# Mutating a nanobody against a Flavobacteriaceae glyoxalase

The target is a Flavobacteriaceae glyoxalase, possibly a single domain of it. The surface that the nanobody covers combines helices and loops, with leucine, valine and phenylalanine side chains bordered by charged residues.

Target sequence: MTLRDTLLNKMRSSVETKFLKVKSLSFEQSFENLILRPIIKVQTPLLVEAYKKYVDAHKGVFYHLRPEKKSIYIENSIKKDQKFRNFLKGIIIGMFTLEEYELYKKNSSSLNKRMMNLVYKRLSDNLQLFEFREVENTKSKP

Starting nanobody: QVQLVESGGGLVQAGGSLRLSCAASGSIFFVLFVGWYRQAPGKQRELVAAIILGGRIVYADSVKGRFTLSRDNAKNTVYLQMNSLKPEDTAVYYCNVILRRKYWGQGTQVTVSS

Computed backbone of the complex, before any changes:
Amino acid sequence: MTLRDTLLNKMRSSVETKFLKVKSLSFEQSFENLILRPIIKVQTPLLVEAYKKYVDAHKGVFYHLRPEKKSIYIENSIKKDQKFRNFLKGIIIGMFTLEEYELYKKNSSSLNKRMMNLVYKRLSDNLQLFEFREVENTKSKP
Amino acid sequence: QVQLVESGGGLVQAGGSLRLSCAASGSIFFVLFVGWYRQAPGKQRELVAAIILGGRIVYADSVKGRFTLSRDNAKNTVYLQMNSLKPEDTAVYYCNVILRRKYWGQGTQVTVSS
């Protein structure tokens, strides 16, 4: 195991045992629970900052929406904007060990869908992380 | 196809030790998950210990510090060293591997007498 892969594994939080139930653990569900969820948790600060930059590039419309409309906006930006979706995938895939990448690329279509659903949920469940950004958009030049 | 054969179960007094083995018919080095579940009579099968791809090891809280999971890739075998056994550890122990599919062994009985 390379030093890179060792450090990447150490950065991740432990896997919650509730995700290791006997029933319903397909390969894809297991990869999601064992690999994707820990990575997305570590990467959440970067995902939030990347989404703020995305919103700023789209005139900040997101900040003026009601919470349910914000969740729909996030879903649409991820689902319909292929360039942005591929950028988000890169944030997550860049944290894979080489062995994880080998399993991922053999199953990438289904795992990409799960990955993007988790990113969407992470952002939508943490809308409070965007509140400070709404204030900063009105600040004058220093 | 991966076939899994568990061994090493038996009857042991409380405080004793057993070493379970799970021999695989093929390589288990690059599997997503390899580990042990157990099922006591009338209870649901529960996780005991597992090695996740990349070398992370997970233990159930009830066995932490008492059980040690290891793998011998040359022998395609996973081991569960069980120390300080308690009557609560009495169960059938199953080996489980996740590659592209789930594979289960037939189970090995562990009985811990008081």

Numbering runs sequentially along each chain, not by an antibody scheme. All structures and binding effects here are computed, and however plausible, none has been measured. Each candidate is made from the running best and compared with it.

## Ile52→Thr and Gly54→Asn

In the binder's CDR2, Ile52 rests against target Val15 and Leu34, while the Gly54 backbone hydrogen-bonds to target Asn9. Mutating both is predicted to diminish binding, and the starting design stays. No reliable pose emerges. Lost hydrophobic contact or crowding at the glycine could be responsible.

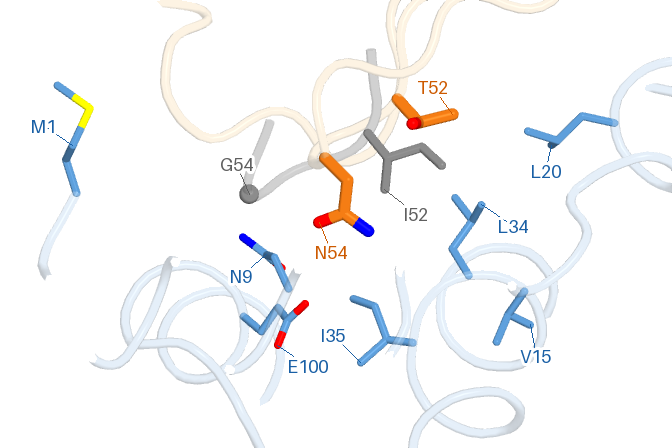
Ile52→Thr and Gly54→Asn with target Asn9, Val15 and Leu34; old side chains are gray, new ones orange and target residues blue. The close-ups each come from a single predicted structure, whose polar contacts are dashed; the description keeps to bonds found in a majority of the models.

## Phe30→His, Phe33→Ser and Leu53→Val

In CDR1, binder Phe30 contacts target Glu99, and Phe33 covers target Leu20 and Leu34. Binder Leu53 meets target Glu99, Glu100 and Leu103. Together the mutations are predicted to boost binding, making this the running best.

His30 and Ser33 touch the target only lightly, while Val53 keeps the leucine's partners and adds target Ile35. The Gly54 backbone gains a hydrogen bond to target Glu99. Smaller side chains may let the loops settle better, but no single mutation can be credited.

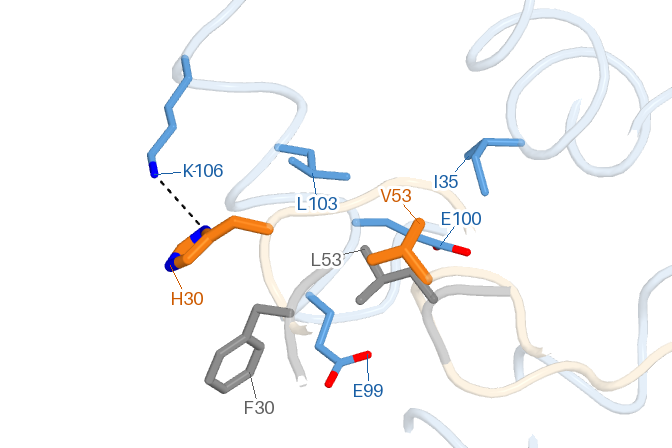
Leu53→Val and Phe30→His with target Ile35, Glu99, Glu100 and Leu103.

## Gly54→Asn

Binder Gly54 now hydrogen-bonds through its backbone to target Asn9 and Glu99. Asparagine here is predicted to diminish binding sharply and is discarded. The complex has no dependable pose. Glycine needs little room and permits unusual backbone angles, and this loop probably relies on one or both properties.

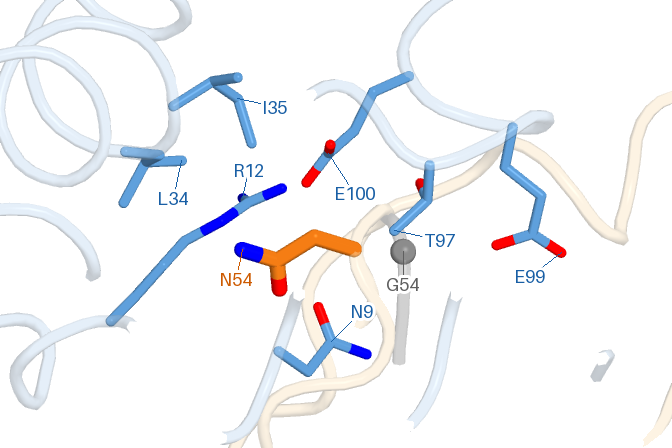
Gly54→Asn laid onto the earlier pose, with target Asn9, Glu99 and Glu100.

## Val31→Ile, Ile52→Thr and Val53→Ile

Binder Val31 grazes target Leu103. Ile52 contacts target Val15, Leu20 and Leu34, and Val53 contacts target Ile35, Glu99, Glu100 and Leu103. This candidate is predicted to diminish binding greatly and is dropped. Its placement is uncertain. Threonine brings a hydroxyl to a greasy patch, a possible cost, though either added isoleucine could also interfere.

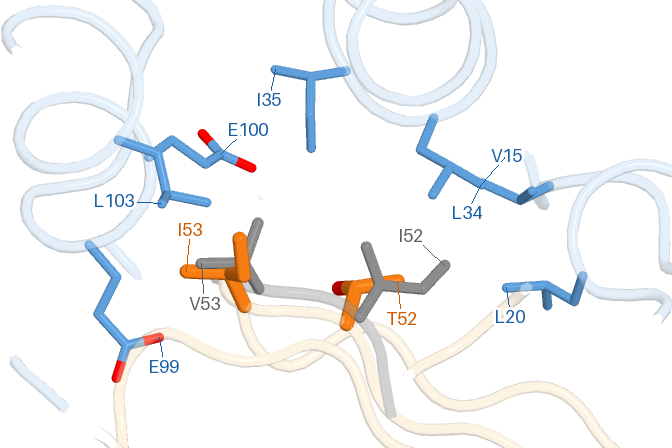
Val53→Ile and Ile52→Thr laid onto the earlier pose, with target Val15, Leu34, Ile35 and Leu103.

## Gly55→Asn

Binder Gly55 lies at the fringe of target Met1, Asn9 and Glu99. The mutation is predicted to diminish binding, so glycine stays.

Asn55 leans on target Met1, and binder Arg56 gains a salt bridge to target Glu100. However, binder Arg71 loses its salt bridge to target Glu99, and Ile52 leaves target Leu20. The loop seems to rearrange at a net cost.

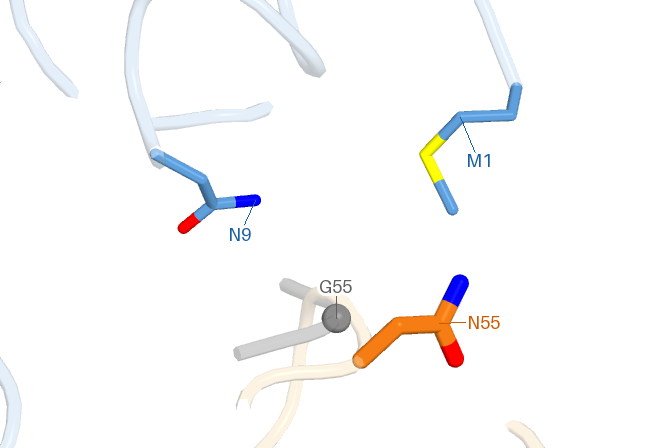
Gly55→Asn with target Met1 and Asn9.

## Lys102→Ala

In the running best, Lys102 of the binder's CDR3 has no lasting contact with the target. Trimming it to alanine is predicted to boost binding, and the mutation is carried forward.

Ala102 only brushes target Leu25, but binder Tyr37 now packs against that leucine. Binder Leu32 gains target Ile35 and Val58 gains target Val15, while some other contacts lapse. Removing a flexible, charged chain may let the hydrophobic surfaces fit together more closely.

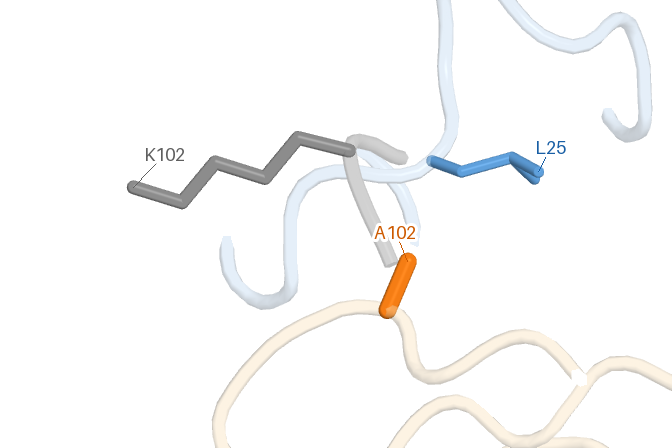
Lys102→Ala with target Leu25, the old binder laid onto the new pose.

## Arg56→Lys, Val58→Phe and Asn96→Gln

Binder Arg56 hydrogen-bonds to the backbone of target Leu34, close to the like charge of target Arg12. Val58 contacts target Val15, Thr17 and Leu20, and Asn96 skims target Leu25. The trio is predicted to diminish binding substantially and is not kept.

Lys56 lacks the hydrogen bond, Phe58 retains only target Leu20, and Gln96 remains peripheral. Binder Tyr37 loses its packing on target Leu20 and Leu25, suggesting a disturbance beyond the mutated sites.

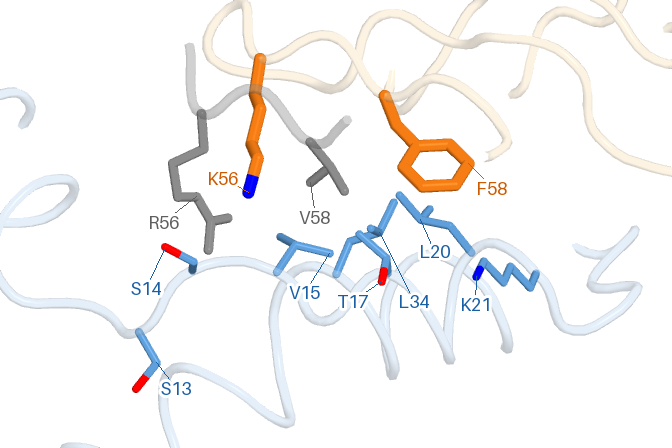
Val58→Phe and Arg56→Lys with target Val15, Thr17, Leu20 and Leu34.

## His30→Lys, Ile98→Val and Arg100→Leu

Binder His30 by now hydrogen-bonds to target Glu99. Ile98 lies against target Leu25, Phe27 and Ser30, and Arg100 just reaches target Phe27. Predicted binding is essentially unchanged, and the running best stands.

Lys30 gives up the hydrogen bond, Val98 keeps only target Leu25, and Leu100 makes glancing contacts. Either the lost interactions are dispensable or the mutations offset one another.

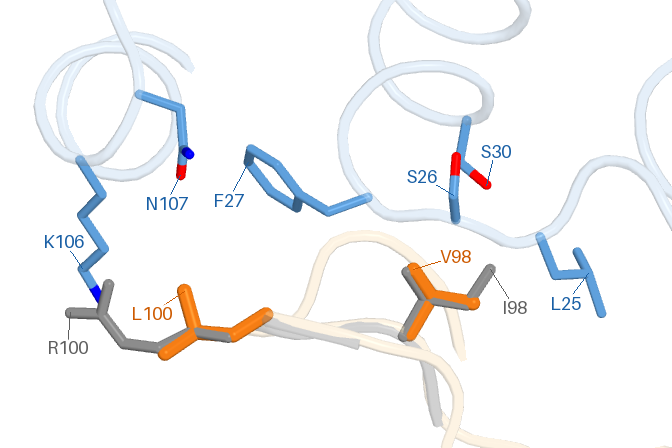
Ile98→Val and Arg100→Leu with target Leu25, Phe27, Ser30 and Lys106.

## Leu32→Tyr, Asn96→Glu and Ile98→Tyr

Binder Leu32 nestles among target Phe27, Ser30, Phe31, Ile35 and Leu103. Nearby, Asn96 grazes target Leu25, and Ile98 contacts target Leu25, Phe27 and Ser30. These mutations are predicted to diminish binding markedly and are set aside.

Both tyrosines form hydrogen bonds, and Glu96 makes a salt bridge to target Lys23. Yet the pose shifts, and binder Tyr37 loses its hold on target Leu20 and Val22. The larger rings probably displace the binder, so new contacts come at the expense of established ones.

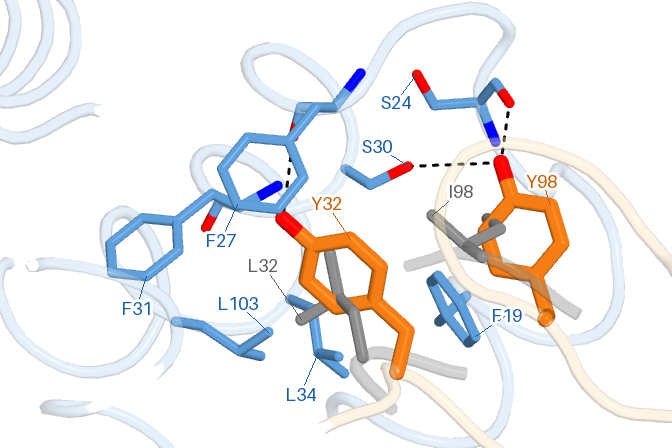
Leu32→Tyr and Ile98→Tyr with target Phe19, Phe27, Ser30 and Phe31.

## Ile52→Thr, Arg56→Lys and Arg100→Lys

Binder Ile52 covers target Val15 and Leu34, Arg56 bonds to the backbone of that leucine, and Arg100 brushes target Phe27. A large drop in binding is predicted, so none of the mutations is retained. No credible pose is found. The lysines preserve charge, but CDR2 may lose both packing and hydrogen bonding around target Leu34.

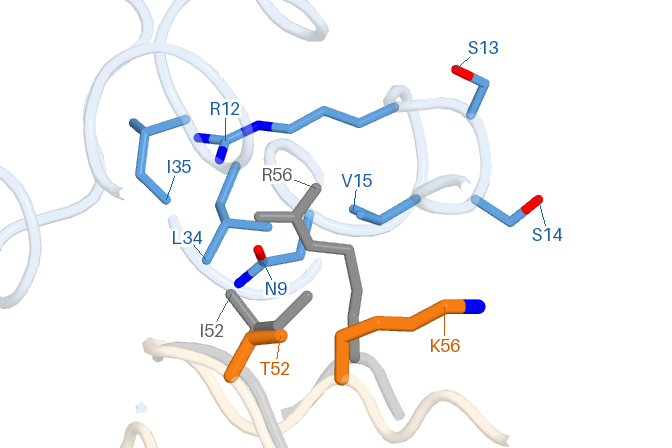
Arg56→Lys and Ile52→Thr laid onto the earlier pose, with target Arg12, Val15 and Leu34.

## Leu32→Ile, Gly54→Gln and Arg56→Trp

Binder Leu32 fills the site around target Phe27 and Phe31, while Gly54 and Arg56 hydrogen-bond to target Asn9 and Leu34, respectively. The combination is predicted to diminish binding severely and is abandoned. The binder cannot be placed with confidence. Replacing Gly54 may be enough to explain this, so little is learned about the other two mutations.

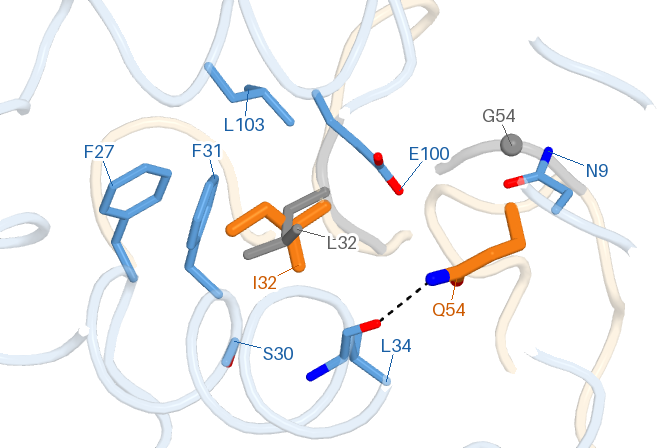
Leu32→Ile and Gly54→Gln with target Asn9, Phe27, Phe31 and Leu103.

## Phe29→Leu and Asn96→Asp

Binder Phe29 makes only slight contact with target Glu99, as does Asn96 with target Leu25. The pair is predicted to diminish binding greatly, leaving the running best in place.

Leu29 stays marginal, Asp96 has no steady partner, and binder Tyr37 loses its packing on target Leu20 and Leu25. The mutated residues' own contacts do not explain so large an effect, though a charge beside hydrophobic surface might contribute.

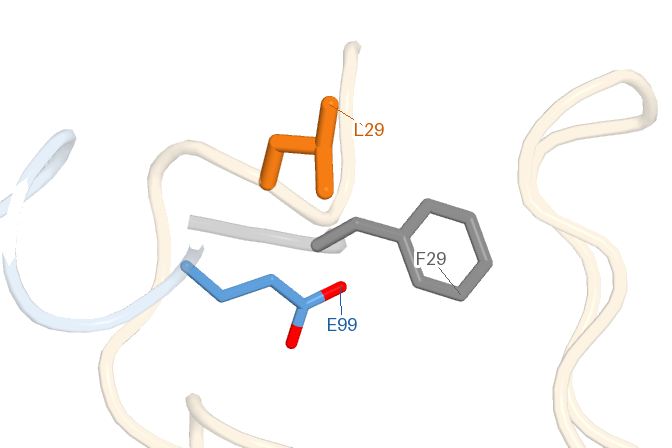
Phe29→Leu with target Glu99, the old binder laid onto the new pose.

## Arg56→Leu

Binder Arg56 sits near positively charged target Arg12 while bonding to the backbone of target Leu34. Leucine in its place is predicted to diminish binding, so arginine remains.

Leu56 packs against target Ser14 and Val15 but cannot form the side-chain hydrogen bond, and binder Val58 loses target Val15. Arginine's bond apparently outweighs any repulsion.

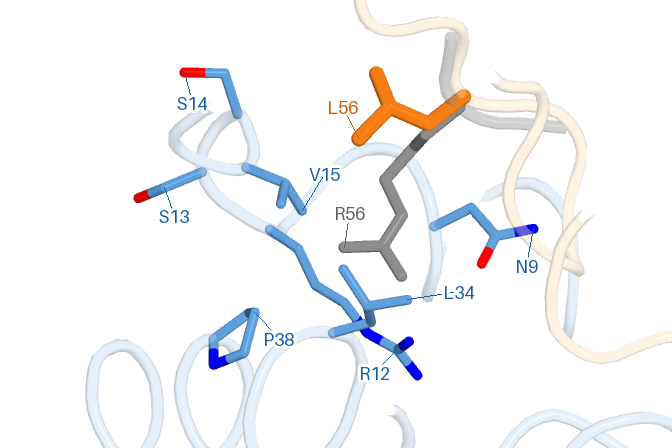
Arg56→Leu with target Arg12, Ser14, Val15 and Leu34.

## Arg100→Tyr

Binder Arg100 has only a glancing contact with target Phe27. Tyrosine is predicted to leave binding about the same and is not adopted. It packs against target Lys106 and hydrogen-bonds to it, but at the interface's edge such a bond may do little more than replace one with water.

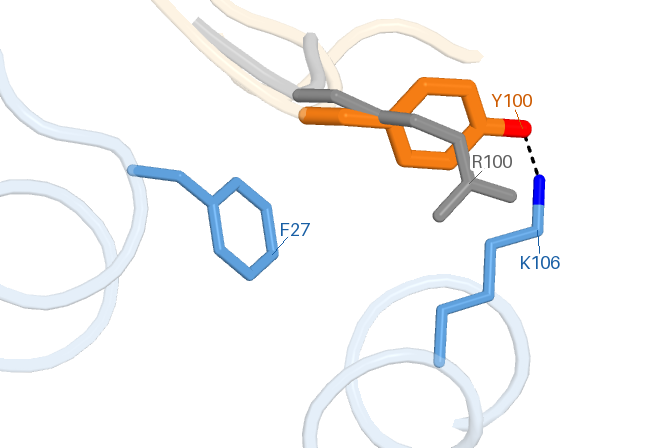
Arg100→Tyr with target Phe27 and Lys106.

## His30→Ile and Gly54→Ser

Binder His30 hydrogen-bonds to target Glu99, and the Gly54 backbone to target Asn9. Changing both is predicted to diminish binding steeply, and the candidate is dropped. No convincing pose results. Because an earlier candidate lost the histidine's bond without a net penalty, the glycine mutation is the likelier cause.

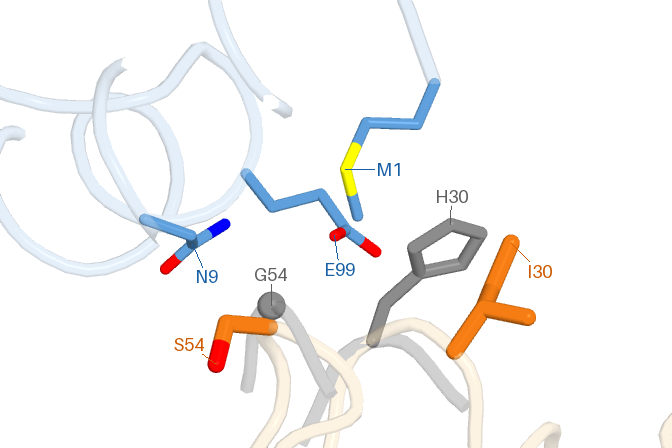
Gly54→Ser and His30→Ile laid onto the earlier pose, with target Met1, Asn9 and Glu99.

## Gly54→Ser, Tyr59→Arg and Leu99→Ile

Binder Gly54 bonds to target Asn9, Tyr59 skims target Thr17, and Leu99 brushes target Phe27 and Leu103. This set is predicted to diminish binding heavily and is not carried forward.

Ser54 loses the hydrogen bond, Arg59 finds no stable partner, and Ile99 remains marginal. Binder Tyr37 also comes away from target Leu20. Even serine may be too much at position 54, though it is never tested alone.

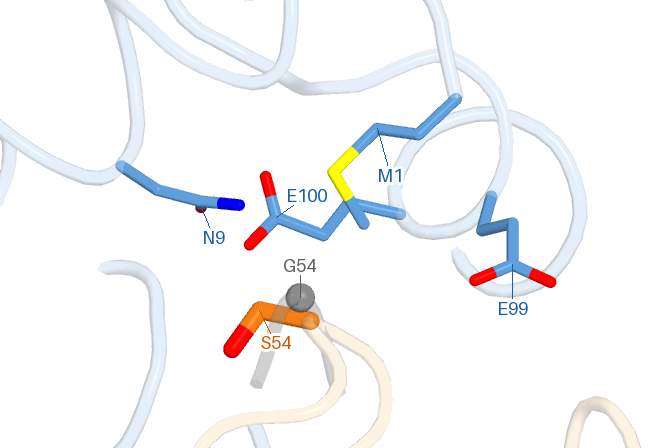
Gly54→Ser with target Met1, Asn9, Glu99 and Glu100.

## Ala50→Val and Arg100→Asn

Binder Ala50 rests on target Leu20, and Arg100 grazes target Phe27. The two mutations are predicted to boost binding, giving a new running best.

Val50 and Asn100 keep those same partners, while binder Val58 loses target Val15. Valine may fill the space beside the leucine better, and asparagine removes a positive charge near target Lys106. The contacts do not settle which matters.

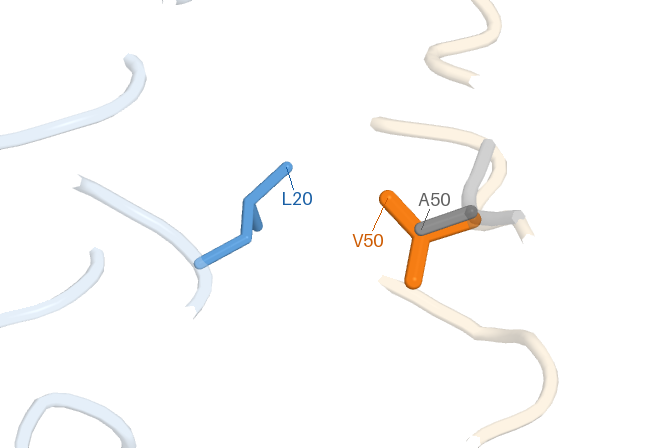
Ala50→Val with target Leu20.

## What this target wants from a binder

The best design overall carries Phe30→His, Phe33→Ser, Ala50→Val, Leu53→Val, Arg100→Asn and Lys102→Ala. It has a confidently modelled interface and is predicted to bind far better than the starting nanobody.

Final nanobody: QVQLVESGGGLVQAGGSLRLSCAASGSIFHVLSVGWYRQAPGKQRELVAVIIVGGRIVYADSVKGRFTLSRDNAKNTVYLQMNSLKPEDTAVYYCNVILNRAYWGQGTQVTVSS

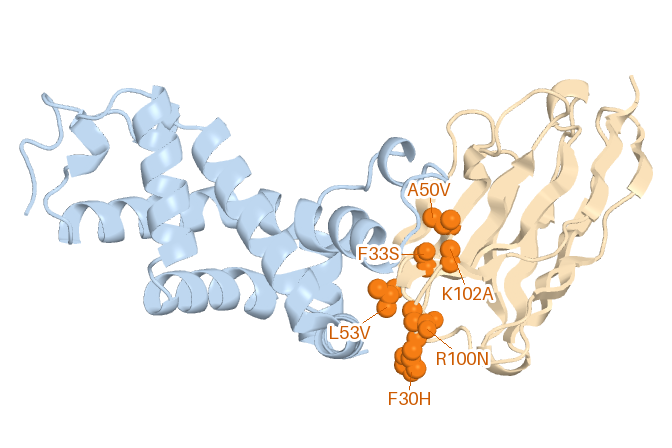
The final complex, with the target pale blue, the binder pale orange and side chains that differ from the start as orange spheres.

The predictions favor moderately sized hydrophobic side chains at the center of the interface. Binder Leu32 and Ile98 cover the area around target Phe27, Ile52 meets target Val15 and Leu34, Val53 meets target Leu103, and Val50 and Val58 meet target Leu20. The framework contributes too: binder Tyr37, Arg45, Leu47 and Trp104 together cover target Leu20, Val22 and Leu25, with Tyr37 also bonding to the Leu20 backbone.

In the binder's CDR2, the predictions favor glycine at 54 and 55 and arginine at 56. Alanine is preferred to lysine at 102, while position 100 appears tolerant and His30's bond to target Glu99 seems optional.

On weaker evidence, from combined mutations only, they disfavor threonine at binder position 52, aromatic rings at 32, 58 and 98, and replacing Asn96. New hydrogen bonds or salt bridges bring no predicted benefit when they come with a loss of the central packing.